# Tuning a nanobody against a MaoC family dehydratase

The target was a MaoC family dehydratase from Actinomycetota, possibly a single domain of the protein.

Target sequence: MAVRVVDGVQGLRELVGETIGPSDPIEITQQRIDAYADVCGDYQWIHTDPERAADQSPFGKTIAHGNLTLSLVEGIRLTLLEQRGVKMGINYGFEKIRYPAPVPVDSKLIGTVEIASVEDLGGGWWHVVSRFDLRVEGAEKPSCVAESVTRLLADE

Starting nanobody: QVQLQESGGGLVQAGGSLRLSCAASGRTDSIYVIGWFRQAPGTEREFVAAIVWDSGATYYADSVKGRFTISIDKAKNTVYLQMNSLKPEDTAVYYCAALAWTDEGEFETYWGQGTQVTVSS

The two are predicted to dock like this:
């Protein structure tokens, strides 16, 4: 609902260790899974064949690609945090990604973000690690744990 | 290849309990998810419960939630289905099923032979 406004890199440093969220639920429909299959080229039956999955998957239904779940972290960040006082941000990569539990079709995912560290690189650049937890609503175990790395150029 | 062998089926009165076992062998390091389906005569096979091999996350069909518990003993490569408060509607052949990676890089489901559970009224 309300986005957390972050003023400059100092605002991020003040958030270190605080969990932000949860996000609004994101429904993982078969249409979304099929669209991601088109994007990534992974058409395996466990994702894209509901009839076979009902018959042969131990879940009894299709499941999302793990990387589809991961792909949602930036959208979730944008609903939870509004970063101000930076000239640019670069998606530098991830330190850690894990998929402890699958996401069956028609699940609703919720996410949280924690700023894990903010490191001064010099020259106005900062190395920011954000820890995401995405899980099916009500689940005890996450479906995705990711440490996203962003490099920010501070606004003078 | 993954091989699955069920055991523990039998006859039980309504309200009773049974524990099914599924021993996995072969390429068990390729197992992603393992669980149980059941099939009564004249019906389609239906999902009962599943557990993620590495993380232990569990999933249940609505019809068994709160009565059945799936668990895993990875040291024995064995999955258990504890069935409590059994009803005549639970009567079926119960199949262990594992979703595993093949050498070709695709998922395939491996099935056990099934074990009969009969719940008398």

The site combined a stretch of helix and loop from Gln44 to Gly60 with loop residues around Pro102 and Lys141. Numbering runs sequentially along each chain, without an antibody scheme. All structures and binding effects here were computational predictions, with no experimental measurements behind them. Each round changed the parent sequence, meaning the best nanobody so far.

## Round 1: Ser55Arg

Ser55 in CDR2 lay against the target's Pro100 and hydrogen-bonded to its backbone. Arginine was expected to weaken the complex, and no reliable pose emerged. A long, charged side chain probably suited this close backbone contact poorly.

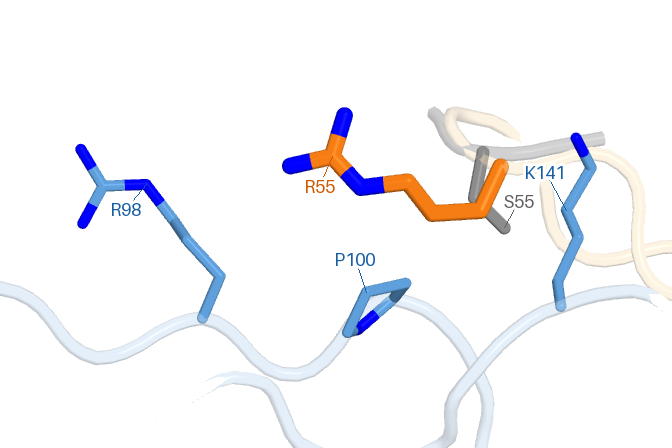
Ser55Arg near the target's Arg98, Pro100 and Lys141, with the old side chain gray, the new one orange and target residues blue. Here and below, any dashes link polar atoms that lie close in one sampled model; some don't hold up in repeat predictions, and the text doesn't count them.

## Round 2: Tyr32Gly

Tyr32 in CDR1 only grazed the target's Ile63 and Pro102. Versus the parent sequence, the glycine variant was predicted to bind worse, and its placement was uncertain. Such light contacts hardly explained the loss, though the ring may have supported the loop's shape.

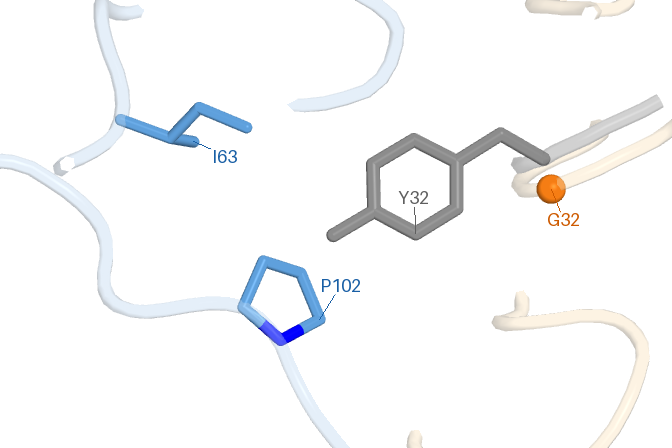
Tyr32Gly beside the target's Ile63 and Pro102.

## Round 3: Ala57Asp + Phe107Trp + Thr109Ile

Ala57 in CDR2 touched the target's Ala101 and Lys141. In CDR3, Phe107 met target Ile46 and made a backbone hydrogen bond to Trp45, while Thr109 bonded to the backbone of target Gln56.

Predicted affinity fell, with no dependable pose. Burying an aspartate or losing the threonine hydroxyl could have been costly, but the changes were not separated.

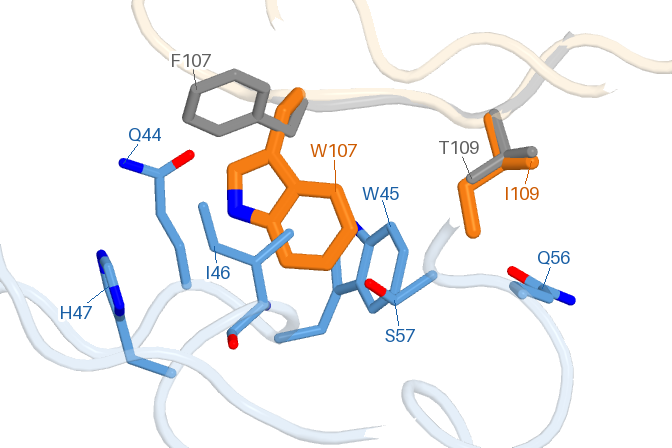
Phe107Trp and Thr109Ile laid onto the parent's pose, near target residues including Trp45, Ile46 and Gln56.

## Round 4: Ser55Thr + Ala97Gln + Phe107Leu

Ser55 bonded to the target's Pro100, Ala97 in CDR3 brushed target Pro58, and Phe107 sat against target Trp45 and Ile46. The combination was expected to weaken the complex and could not be placed with confidence. Crowding by glutamine and loss of the aromatic ring were both plausible causes.

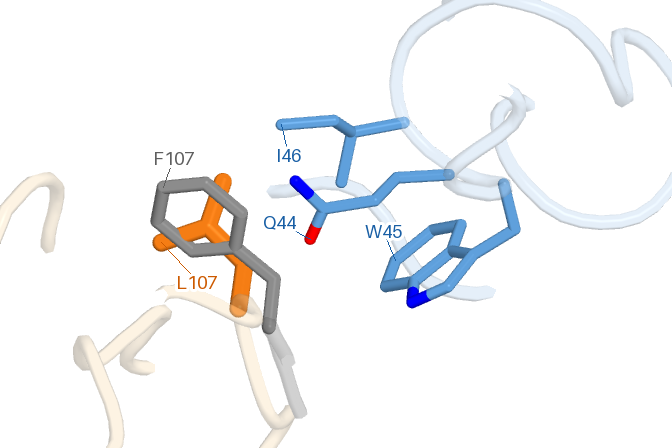
Phe107Leu laid onto the parent's pose, with the target's Gln44, Trp45 and Ile46.

## Round 5: Asp54Pro

Asp54 in CDR2 had no lasting contact with the target. The proline variant was predicted to bind worse than the parent and gave no clear pose. Proline restricts the backbone, so it may have distorted the turn carrying Ser55.

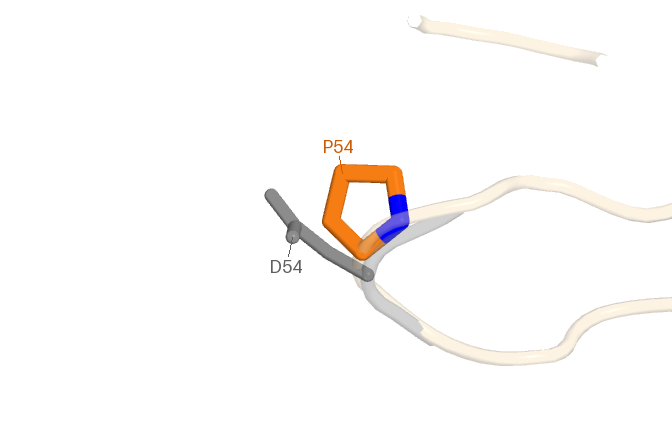
Asp54Pro, with no target residue close enough to draw.

## Round 6: Val33Ile + Ser55Gly + Gly105Val

Val33 in CDR1 rested against the target's Pro58 and Phe59, Ser55 bonded to target Pro100, and Gly105 in CDR3 skimmed target Gln44. Computed affinity dropped, and the pose was unresolved. Added bulk, the missing hydroxyl or a stiffer CDR3 could each have contributed.

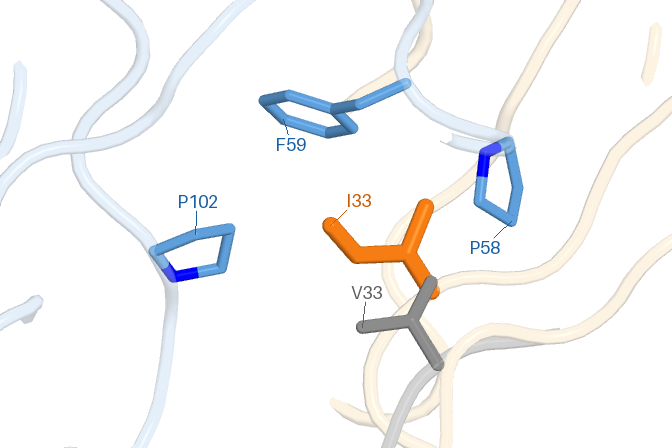
Val33Ile near the target's Pro58, Phe59 and Pro102.

## Round 7: Val33Ile + Leu99Thr

Val33 and CDR3's Leu99 both touched the target's Pro58, with Val33 also reaching Phe59 and Leu99 reaching Trp45 and Ile46. The pair was expected to weaken the complex, and no trustworthy pose appeared. Either change could have upset the fit around the target's proline.

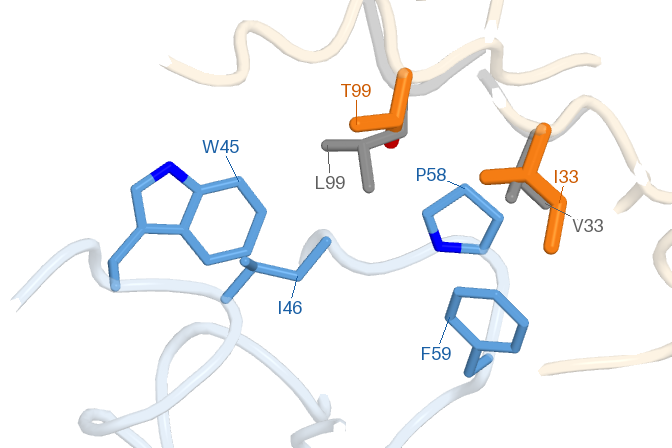
Val33Ile and Leu99Thr with the target's Trp45, Ile46, Pro58 and Phe59.

## Round 8: Leu99Thr

This change isolated Leu99, which sat among the target's Trp45, Ile46 and Pro58. Versus the parent, predicted binding was worse, again without a settled pose. Shorter, more polar threonine probably filled this hydrophobic patch poorly. That could account for round 7 without implicating Val33Ile.

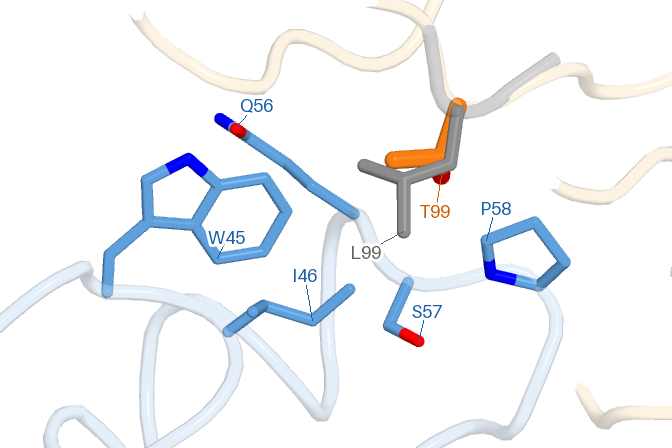
Leu99Thr among target residues including Trp45, Ile46 and Pro58.

## Round 9: Trp101Lys

Trp101 in CDR3 leaned against the target's Gln44. With lysine, predicted affinity improved, and the variant became the parent sequence.

Lys101 made no steady target contact, but the binder's Phe107 now reached Gln44. Removing the bulky ring may have let CDR3 settle differently, with lysine comfortable in solvent.

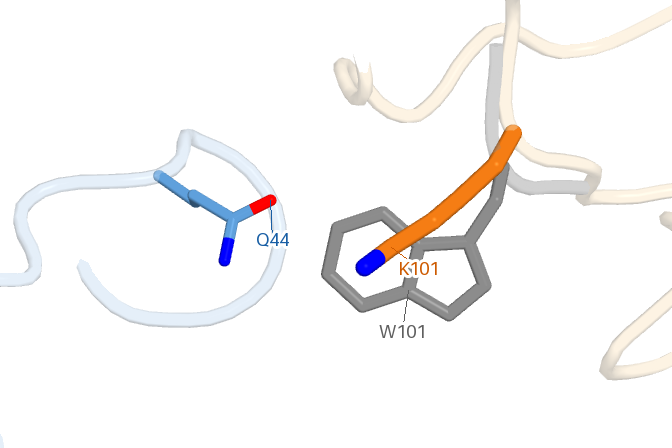
Trp101Lys beside the target's Gln44.

## Round 10: Ile34Val + Ser55Thr

Ile34 in CDR1 had no persistent target contact, while Ser55 still bonded to the target's Pro100. The pair was expected to strengthen the complex, and both changes were carried forward.

Thr55 kept that bond and added a backbone hydrogen bond to target Lys141, and Val34 lightly touched target Pro58. The binder's Ala50 shifted from target Pro58 to Phe59, and Phe107 lost Gln44. Threonine may have steadied CDR2 while preserving the hydroxyl, though neither change was isolated. Its presence here suggested that round 4's loss came from the other changes or the earlier parent.

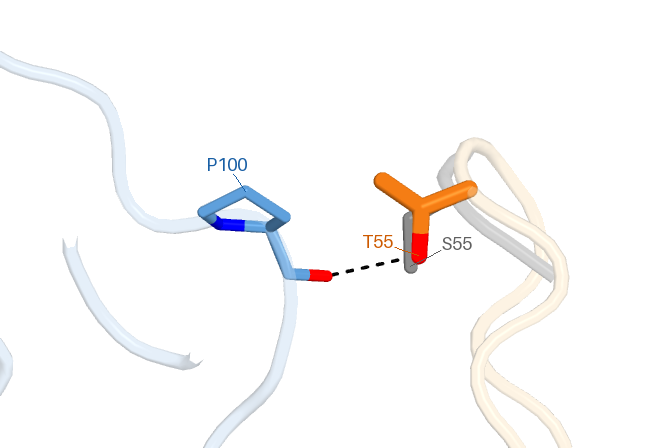
Ser55Thr against the target's Pro100.

## Round 11: Val33Ala + Phe107Trp + Glu108Tyr

Val33 contacted the target's Pro58 and Phe59, Phe107 lay against target Trp45 and Ile46, and Glu108 in CDR3 formed a salt bridge with target Arg52. The variant was predicted to bind better and became the new parent.

Trp107 retained the old contacts and also packed against and hydrogen-bonded to target Gln44, as its larger ring and NH would allow. Ala33 kept only target Phe59, which the binder's Tyr32 and Val52 now reached too, perhaps because alanine left room. Tyr108 made no steady contact, so the salt bridge was dispensable in this combination. Credit could not be divided, and Phe107Trp had also been part of round 3's predicted loss.

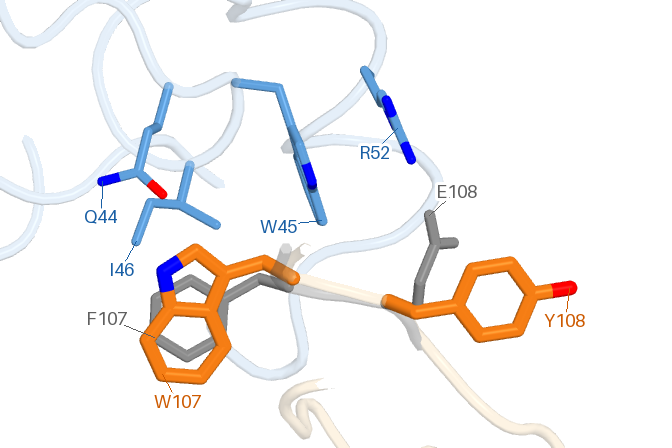
Phe107Trp and Glu108Tyr with the target's Gln44, Trp45, Ile46 and Arg52.

## Round 12: Tyr59Lys

The binder's Tyr59, in CDR2, touched the target's Phe59, Pro102 and Pro104 and hydrogen-bonded to the Pro102 backbone. Computed affinity fell sharply with lysine.

Lys59 still reached target Phe59 and Pro104 but lost Pro102 entirely. The binder's Val52 also left Pro102, and Thr55 lost its bond to target Lys141. The rigid ring and its hydroxyl had probably anchored CDR2 against this proline-rich loop.

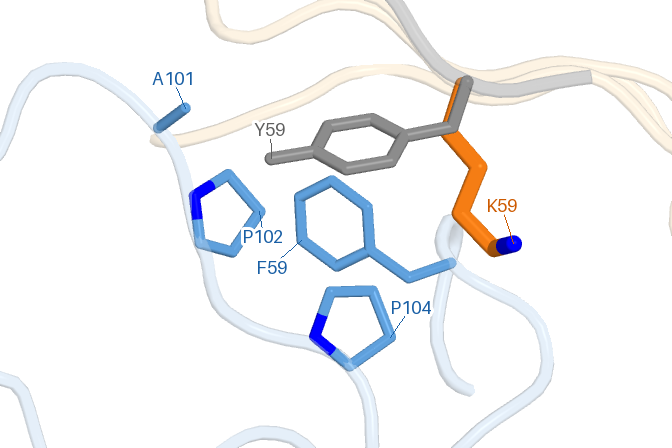
Tyr59Lys facing the target's Phe59, Ala101, Pro102 and Pro104.

## Round 13: Tyr32Gln + Tyr59Phe + Leu99Ile

Tyr32 now rested on the target's Phe59 and Pro102, Tyr59 bonded to the Pro102 backbone, and Leu99 met target Trp45, Ile46 and Pro58. These changes were expected to weaken the complex substantially.

Gln32 had no steady contact, the binder's new Phe59 kept the packing without the hydrogen bond, and Ile99 lost target Ile46. Each change gave something up, so none could be singled out.

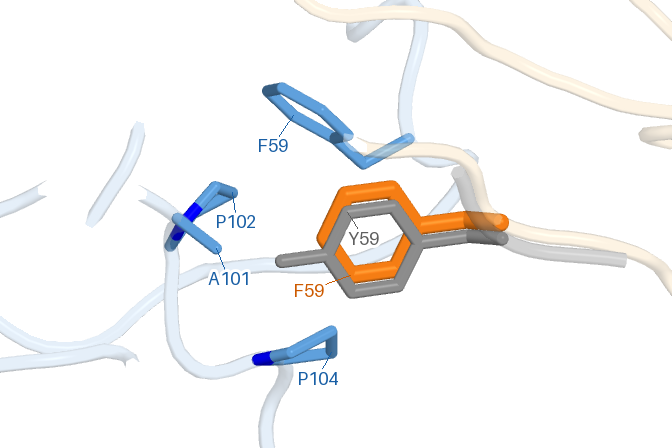
Tyr59Phe near the target's Phe59, Ala101, Pro102 and Pro104.

## Round 14: Tyr32Ser

Tyr32 lay across the target's Phe59 and Pro102. Versus the parent, the serine variant was predicted to bind far worse, with no credible pose. Together with round 2, this suggested that the large ring mattered, whether for packing or for loop shape.

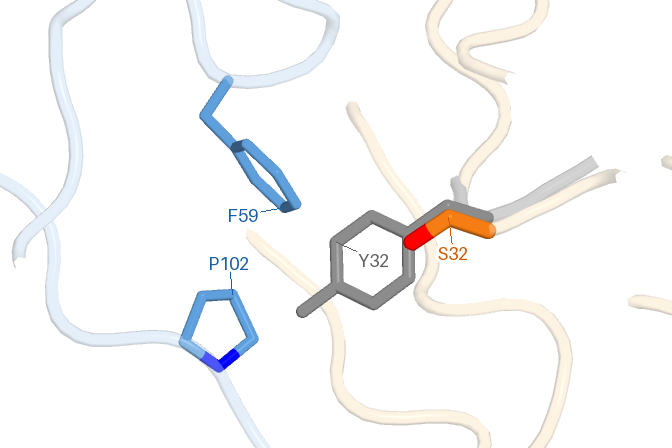
Tyr32Ser beside the target's Phe59 and Pro102.

## Round 15: Leu99Phe

Leu99 occupied the patch formed by the target's Trp45, Ile46 and Pro58. Predicted affinity diminished greatly with phenylalanine.

Phe99 touched the same residues, but the binder's Trp107 lost its packing against target Trp45 and Ile46. The larger ring probably crowded its neighbor. Since threonine had also fared worse, this spot seemed to select for size and shape as well as hydrophobicity.

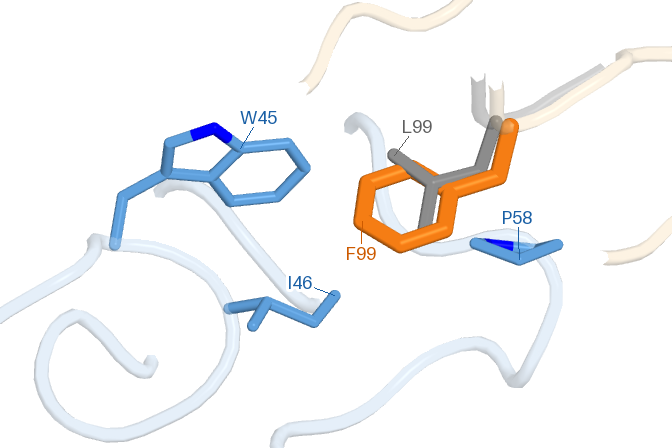
Leu99Phe among the target's Trp45, Ile46 and Pro58.

## The final design and what this target wants

The best design came from round 11 and carried Val33Ala + Ile34Val + Ser55Thr + Trp101Lys + Phe107Trp + Glu108Tyr. It was predicted to bind far better than the start, with moderate confidence in the modelled interface.

Final nanobody: QVQLQESGGGLVQAGGSLRLSCAASGRTDSIYAVGWFRQAPGTEREFVAAIVWDTGATYYADSVKGRFTISIDKAKNTVYLQMNSLKPEDTAVYYCAALAKTDEGEWYTYWGQGTQVTVSS

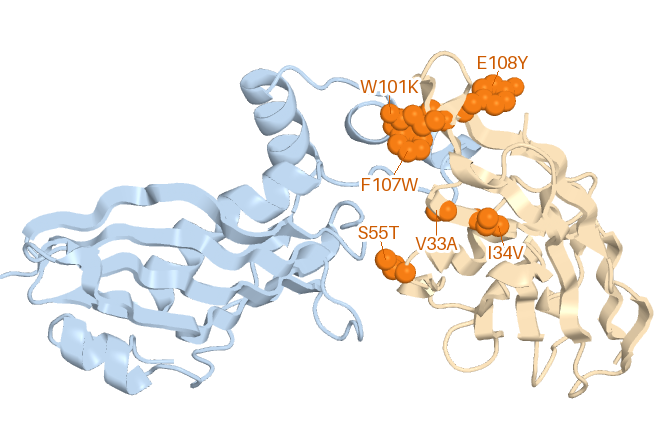
The whole final complex, with the target pale blue, the binder pale orange and side chains differing from the start as orange spheres.

The predictions favored nonpolar cover for the target's Pro58 and Phe59, supplied by the binder's CDRs and its framework residues Phe37 and Phe47. Against the target's Pro100 to Pro104 loop, they favored tyrosine at binder positions 32 and 59 and a small hydroxyl side chain at 55. Against target Trp45 and Ile46, they favored leucine at 99 beside an aromatic at 107, while 101 did better as lysine than as tryptophan. Ala33, Thr55 and Trp107 were supported only in combinations. The binder's Arg45 and Thr109 added polar contacts with target Asp55 and Gln56, though neither was tested alone.

The predictions argued against stripping the ring from binder positions 32 or 59, placing proline at 54 or arginine at 55, and making 99 either smaller and polar or bulkier.